Scientist: The target is an Immunity protein 30 domain-containing protein from a Gammaproteobacteria bacterium.

Target sequence: MREIKNIRNALWVGRFTKGERELFDECRMQIEKSSGNYKELMLFCMDCALKDIESGDHKMAAREIGVIHELPVYEEDFEEWDEAWFYKNQLSEYFDKNKNIDRVKRFIDILAKSQLQES

Starting minibinder: SVLEELRAILRELYAEYGLPVSEADEVMDAVEEIEAEPFESEFERERAKSRMVNILLGGLVYVALQAIRDGEDLRILIELAYEFLSLVEEFAQ

Predicted starting complex, target first:
């Protein structure tokens, strides 16, 4: 999913135009048709990113899209994503504490569900 | 204290998944540094709490992503993450 990396890079610099939205929707469609172990988590990350874009937090959206890039099914260049750790302090000003807790709880819930469904 | 409990769990998470325990300590040290800051208003206090919560959550998400990337068994991660999140909720109140 090279489009995921392109979308993330555009979001990191605050860009999400019609072209990026079309790529985003195409990537979402491809993920919805996939049968990977992390499908539900990838869709959740995309939904969170859209909410952040609507509220103007494009850098947080880039981080959420970056989670998809780090998943084993879609392994690419991990070195660009080690930098996401450096931006955790910059993100604290854009979220109220309850919203962030809920997102991380949902992240863990989805992981737990995926582990129980593996056979 | 809640922060001491959070540090213990985060250190256990990092050790379990092969990360340096000192990195868990760095997360907790950053939180404690913010907690020690003087605040002029209730708005500044609430903003500082939000920053601390986000740092705590970032530390958890970081180890989760490393475990996923390495293809590790996630059951211990999930158990400790729920415990950690319960304490973060308590801290945030």

All structures and outcomes here are model predictions, untested by experiment.

Does E37M+F43E+R69H affect binding? Binder E37 and F43 have no steady target contact, and R69 grazes target E70.

Colleague: It seems to: predicted binding improves. The pose shifts and H69 brushes target E70 and P72, too little to explain the gain. All three mutations carry forward.

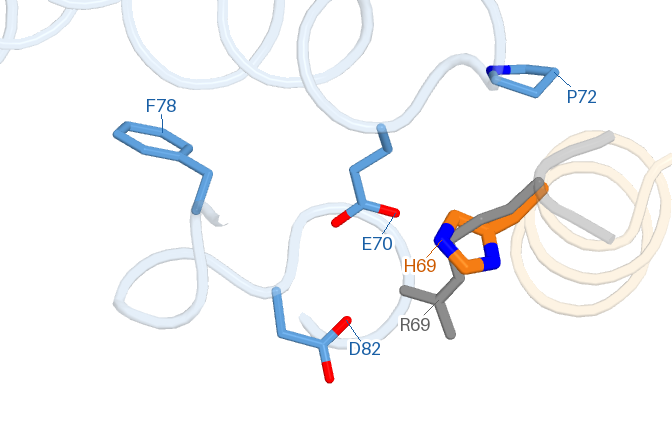
R69H near target E70 and P72, with the old side chain gray, the new orange and target residues blue. Here and below, any dashes link polar atoms that lie close in one sampled model; the discussion ignores those that don't recur across predictions.

Scientist: How does E46I+I68F affect affinity? Binder E46 forms a salt bridge with target K97, and I68 sits against target Y38, P72 and L111.

Colleague: Predicted affinity decreases, and no reliable pose emerges. Isoleucine cannot pair with lysine's charge, and phenylalanine may crowd the hydrophobic patch.

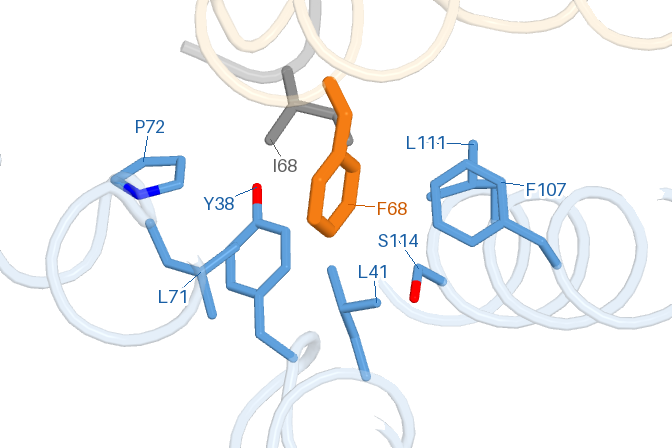
I68F among target Y38, P72 and L111.

Scientist: Does A81I+Y82F improve complementarity? Both original residues touch target I108, and Y82 hydrogen-bonds to target D109.

Colleague: No, modelled binding worsens sharply, leaving the pose uncertain. Phenylalanine lacks the hydrogen-bonding hydroxyl, and isoleucine may not fit alanine's space.

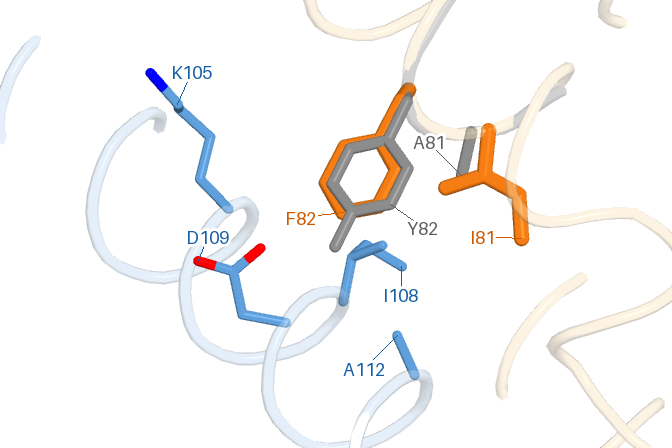
A81I and Y82F near target I108 and D109, overlaid on the earlier pose.

Scientist: True or false: V2I+L74S+E79R weakens the binder. Of these, only L74 steadily touches the target, at Q115.

Colleague: True, it is predicted to be much weaker, with no dependable pose. Small, polar serine probably gives up leucine's packing, though the other mutations may contribute.

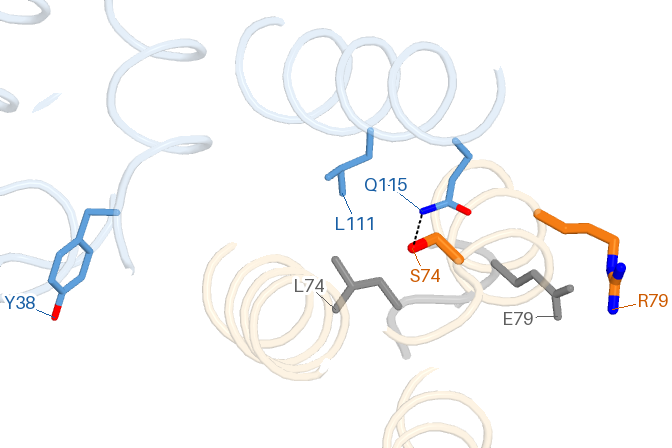
L74S and E79R with target Y38, L111 and Q115.

Scientist: Is binding diminished in R51N+A64K+L74I? Binder R51 skims target S92, A64 skims target F107, and L74 meets target Q115.

Colleague: Yes, greatly, in the prediction, and the placement is unresolved. A long, charged lysine may be hard to accommodate beside that hydrophobic ring.

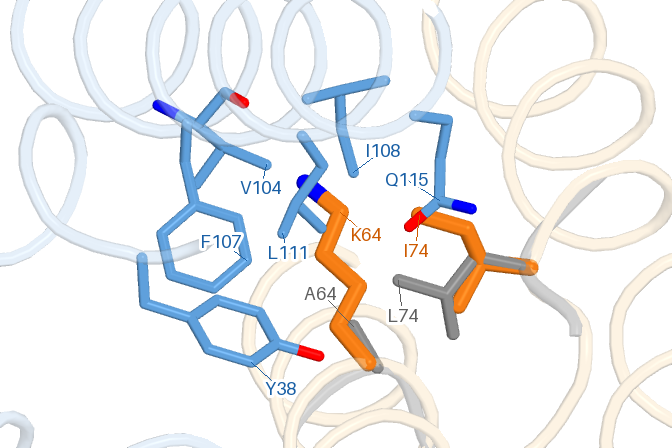
A64K and L74I near target F107 and Q115, overlaid on the earlier pose.

Scientist: Will R51A+N54H+Y62F engage the target more strongly? Binder R51 grazes target S92, N54 touches target L91 and hydrogen-bonds to N100, and Y62 rests on target A84.

Colleague: No, far less strongly, the model suggests, without settling on a pose. Histidine may not reproduce the hydrogen bond made by asparagine's compact amide.

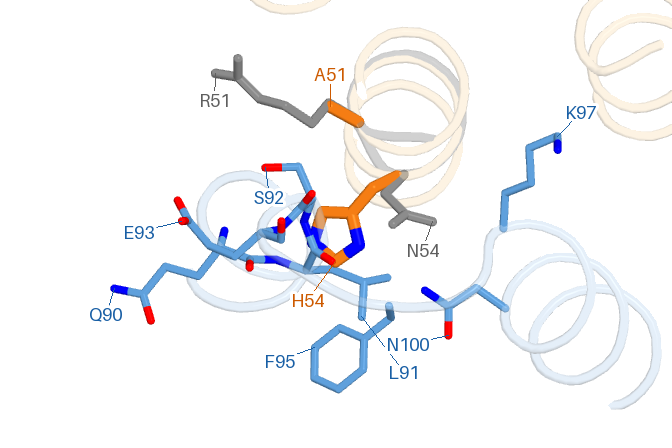
R51A and N54H near target L91, S92 and N100, overlaid on the earlier pose.

Scientist: Tell me whether Y82W+V88I+E89F affects binding. Binder Y82 contacts target I108 and D109, V88 and E89 touch target I101, and E89 salt-bridges to target K105.

Colleague: It seems to: predicted binding weakens greatly, with no trustworthy pose. Three larger side chains may crowd helix 4's face while sacrificing polar contacts.

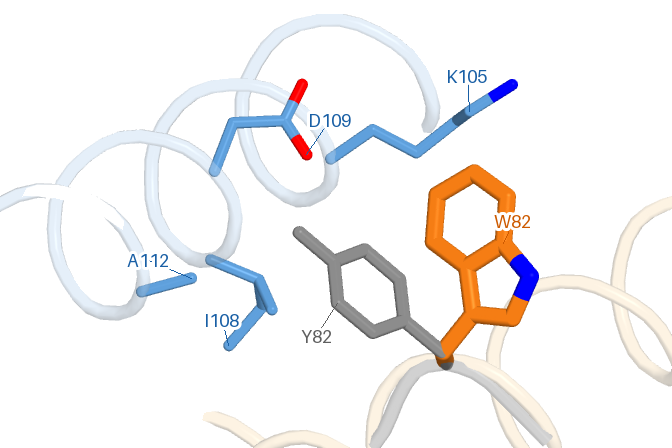
Y82W near target I108 and D109, overlaid on the earlier pose.

Scientist: Evaluate the effect of S50D+N54M on affinity. Binder S50 lightly touches target F95 and K97, while N54 contacts target L91 and N100.

Colleague: Computed affinity drops steeply, and the pose is uncertain. Methionine cannot replace the amide's bond to target N100, which again suggests that bond matters, although aspartate could share the blame.

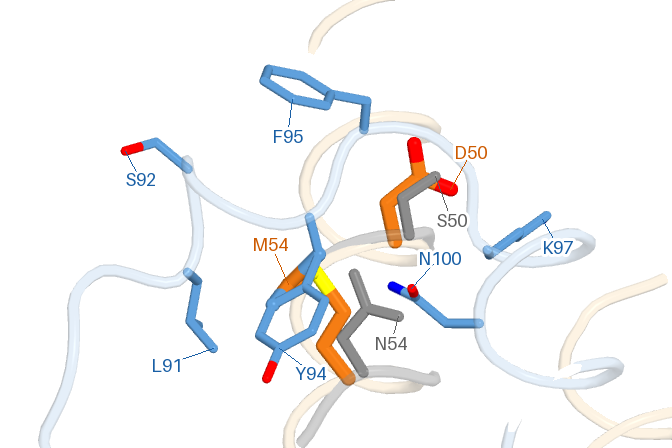
S50D and N54M near target F95, K97 and N100.

Scientist: Does V27Q+L85F improve the fit? Binder V27, in helix 2, grazes target K88, and L85, in helix 4, lies against target V104, K105 and I108.

Colleague: Yes, predicted binding improves greatly. Q27 hydrogen-bonds to target K88's backbone, and F85 additionally reaches target I101. Binder L60, L65 and I78 gain packing, while V88 and E89 lose some. The new bond, the broader hydrophobic contact or both could be responsible. Both mutations join the best design so far.

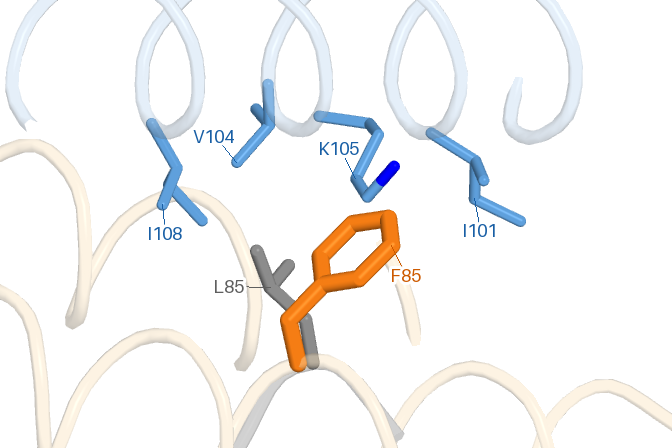
L85F against target I101, V104, K105 and I108.

Scientist: True or false: E89K+A92R weakens binding. Binder E89 now only brushes target I101, and A92 brushes target K97 and I101.

Colleague: True, it is modelled as far weaker. K89 grazes target I101 and K105, and R92 has no steady contact. The pose shifts, breaking binder Q27's hydrogen bond and E46's salt bridge. The target's lysines plausibly repel the added positive charges.

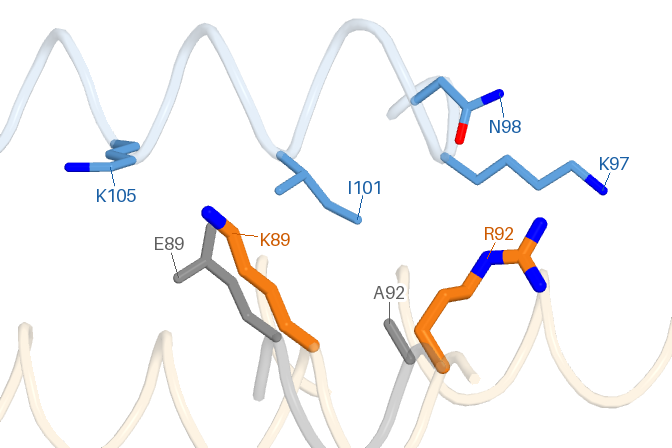
E89K and A92R near target K97, I101 and K105.

Scientist: Is binding diminished in E46K+I68V+Y82W? Binder E46 pairs with target K97, I68 touches target Y38 and L111, and Y82 contacts target I108, A112 and D109.

Colleague: Yes, the predicted loss is large, and no clear pose emerges. Lysine would repel target K97, valine may underfill its patch, and tryptophan may miss tyrosine's hydrogen bond.

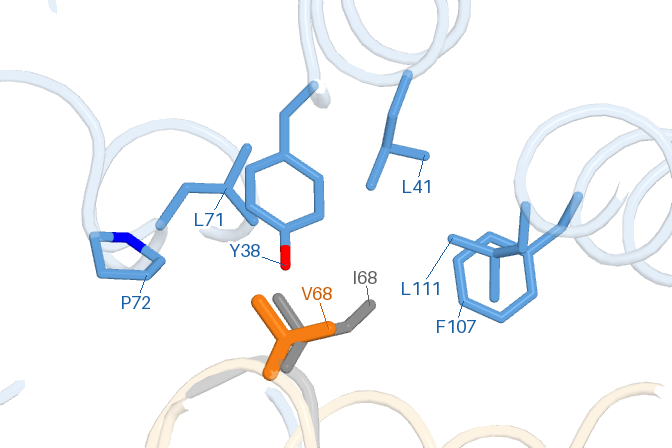
I68V near target Y38 and L111, overlaid on the earlier pose.

Scientist: Will S50G+I78T bind more strongly? Binder S50 rests on target F95 and K97, and I78 on target L111, A112 and Q115.

Colleague: No, less strongly, by prediction. G50 only skims target Y94, and T78 skims target I108 and A112. Binder A81 and Y82 lose their packing against target I108. New backbone hydrogen bonds to target Q115 apparently cannot compensate for the lost packing.

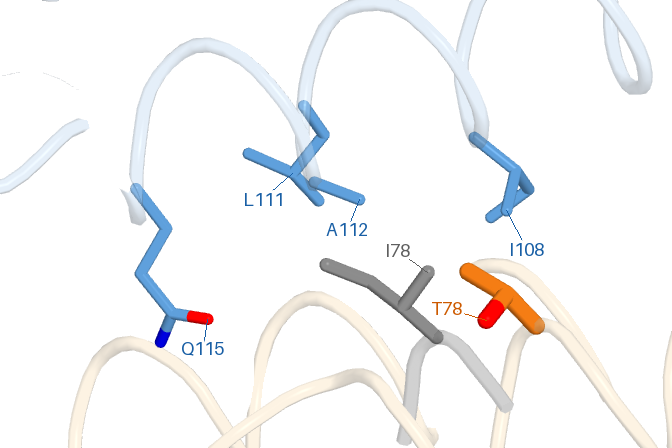
I78T near target I108, L111, A112 and Q115.

Scientist: Does S50R+R51Q+L74M affect binding? Binder S50 and R51 both touch target F95, S50 also meets target K97, and L74 meets target Q115.

Colleague: It seems to: predicted binding weakens markedly, with no credible pose. Arginine at 50 may be too bulky and positive beside target K97, though its effect isn't isolated.

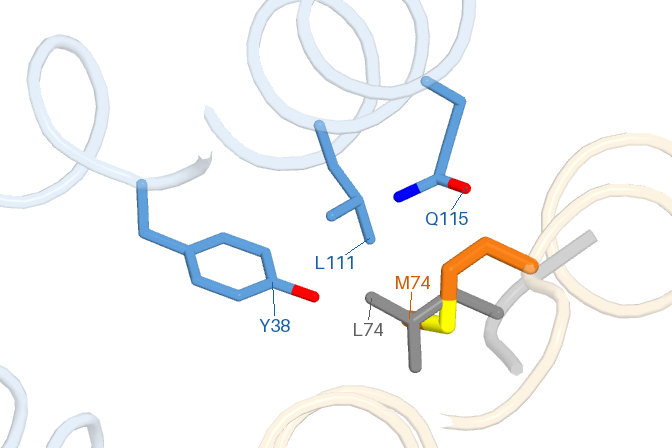
L74M near target Y38, L111 and Q115.

Scientist: What does V53A+I78R do to affinity? Binder V53 sits against target K97 and I101, and I78 against target L111, A112 and Q115.

Colleague: Expected affinity falls sharply. A53 makes no steady contact, R78 keeps only target A112, and binder A81 and Y82 lose packing. As with threonine, a polar residue at 78 seems ill-suited to this largely hydrophobic surface.

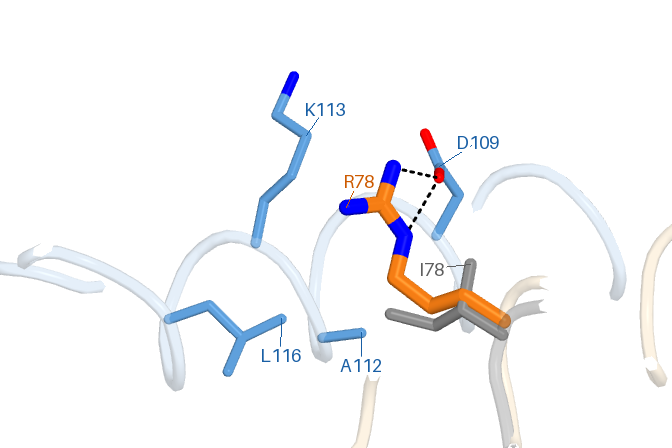
I78R near target D109, A112 and K113, with the old binder laid onto the new pose.

Scientist: Does L57Q+A64T+F85Y improve complementarity? Binder L57 touches target N100, I101 and V104, A64 touches target F107, and F85 spans target I101, V104, K105 and I108.

Colleague: No, modelled binding is much worse and the pose unreliable. Each mutation brings a polar group into the hydrophobic center, probably shedding water without finding a partner.

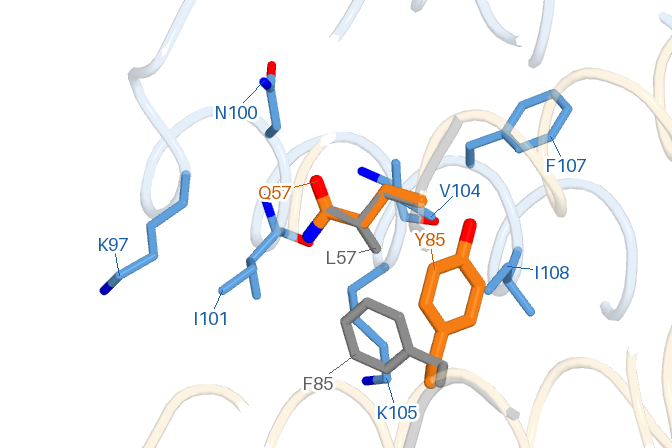
L57Q and F85Y near target I101, V104 and I108, overlaid on the earlier pose.

Scientist: True or false: E5R+Y82R+F85L weakens the binder. Its E5 has no steady target contact, Y82 touches target I108 and A112 and hydrogen-bonds to D109, and F85 covers target I101, V104, K105 and I108.

Colleague: False, it is predicted to be stronger. R5 stays off the interface, R82 forms a salt bridge with target D109, and L85 keeps all but target I101. Binder E89 regains its packing and its salt bridge with target K105, while L60 and L65 each lose a contact. The two charge pairs plausibly outweigh the lost packing, and phenylalanine at 85 appears dispensable. All three mutations are kept.

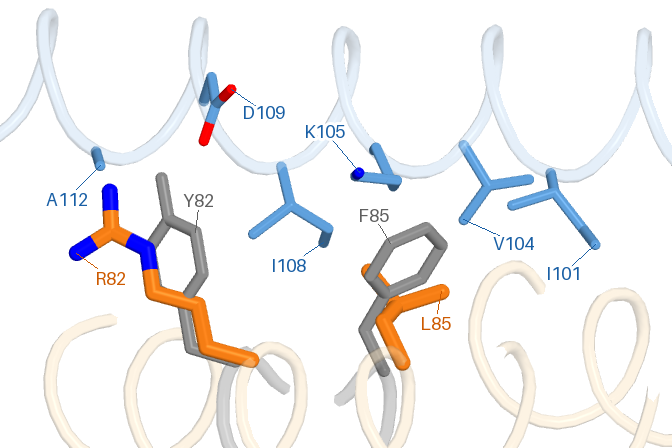
Y82R and F85L near target V104, K105, I108 and D109.

Scientist: Which design is best overall?

Colleague: This last one, E5R+V27Q+E37M+F43E+R69H+Y82R relative to the start. It is predicted to bind far better, with a confidently modelled interface.

Final sequence: SVLERLRAILRELYAEYGLPVSEADEQMDAVEEIEAMPFESEEERERAKSRMVNILLGGLVYVALQAIHDGEDLRILIELAREFLSLVEEFAQ

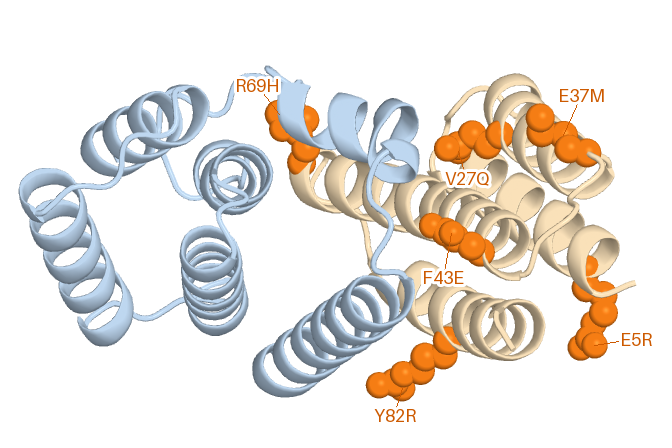
The final complex, target pale blue and binder pale orange, with side chains that differ from the start as orange spheres.

Scientist: What does this target want from a binder?

Colleague: The predictions favor a hydrophobic face on binder helices 3 and 4. V53, L57, V61, A64, L65, I68, I78, A81 and leucine or phenylalanine at 85 cover the target's patch around I101, V104, F107, I108 and L111, with binder L74 against target Q115.

Around that, they favor matched polar partners: binder E23, E46 and E89 for target K88, K97 and K105, and binder R82 for target D109. Binder Q27, S50 and N54 hydrogen-bond to the target's backbone, and N54 also to target N100.

They disfavor positive charges facing target K97 and K105, polar groups in the hydrophobic center, and resizing close-fitting residues such as binder V53 and I68. Every mutant combines several mutations, so these preferences remain inferences.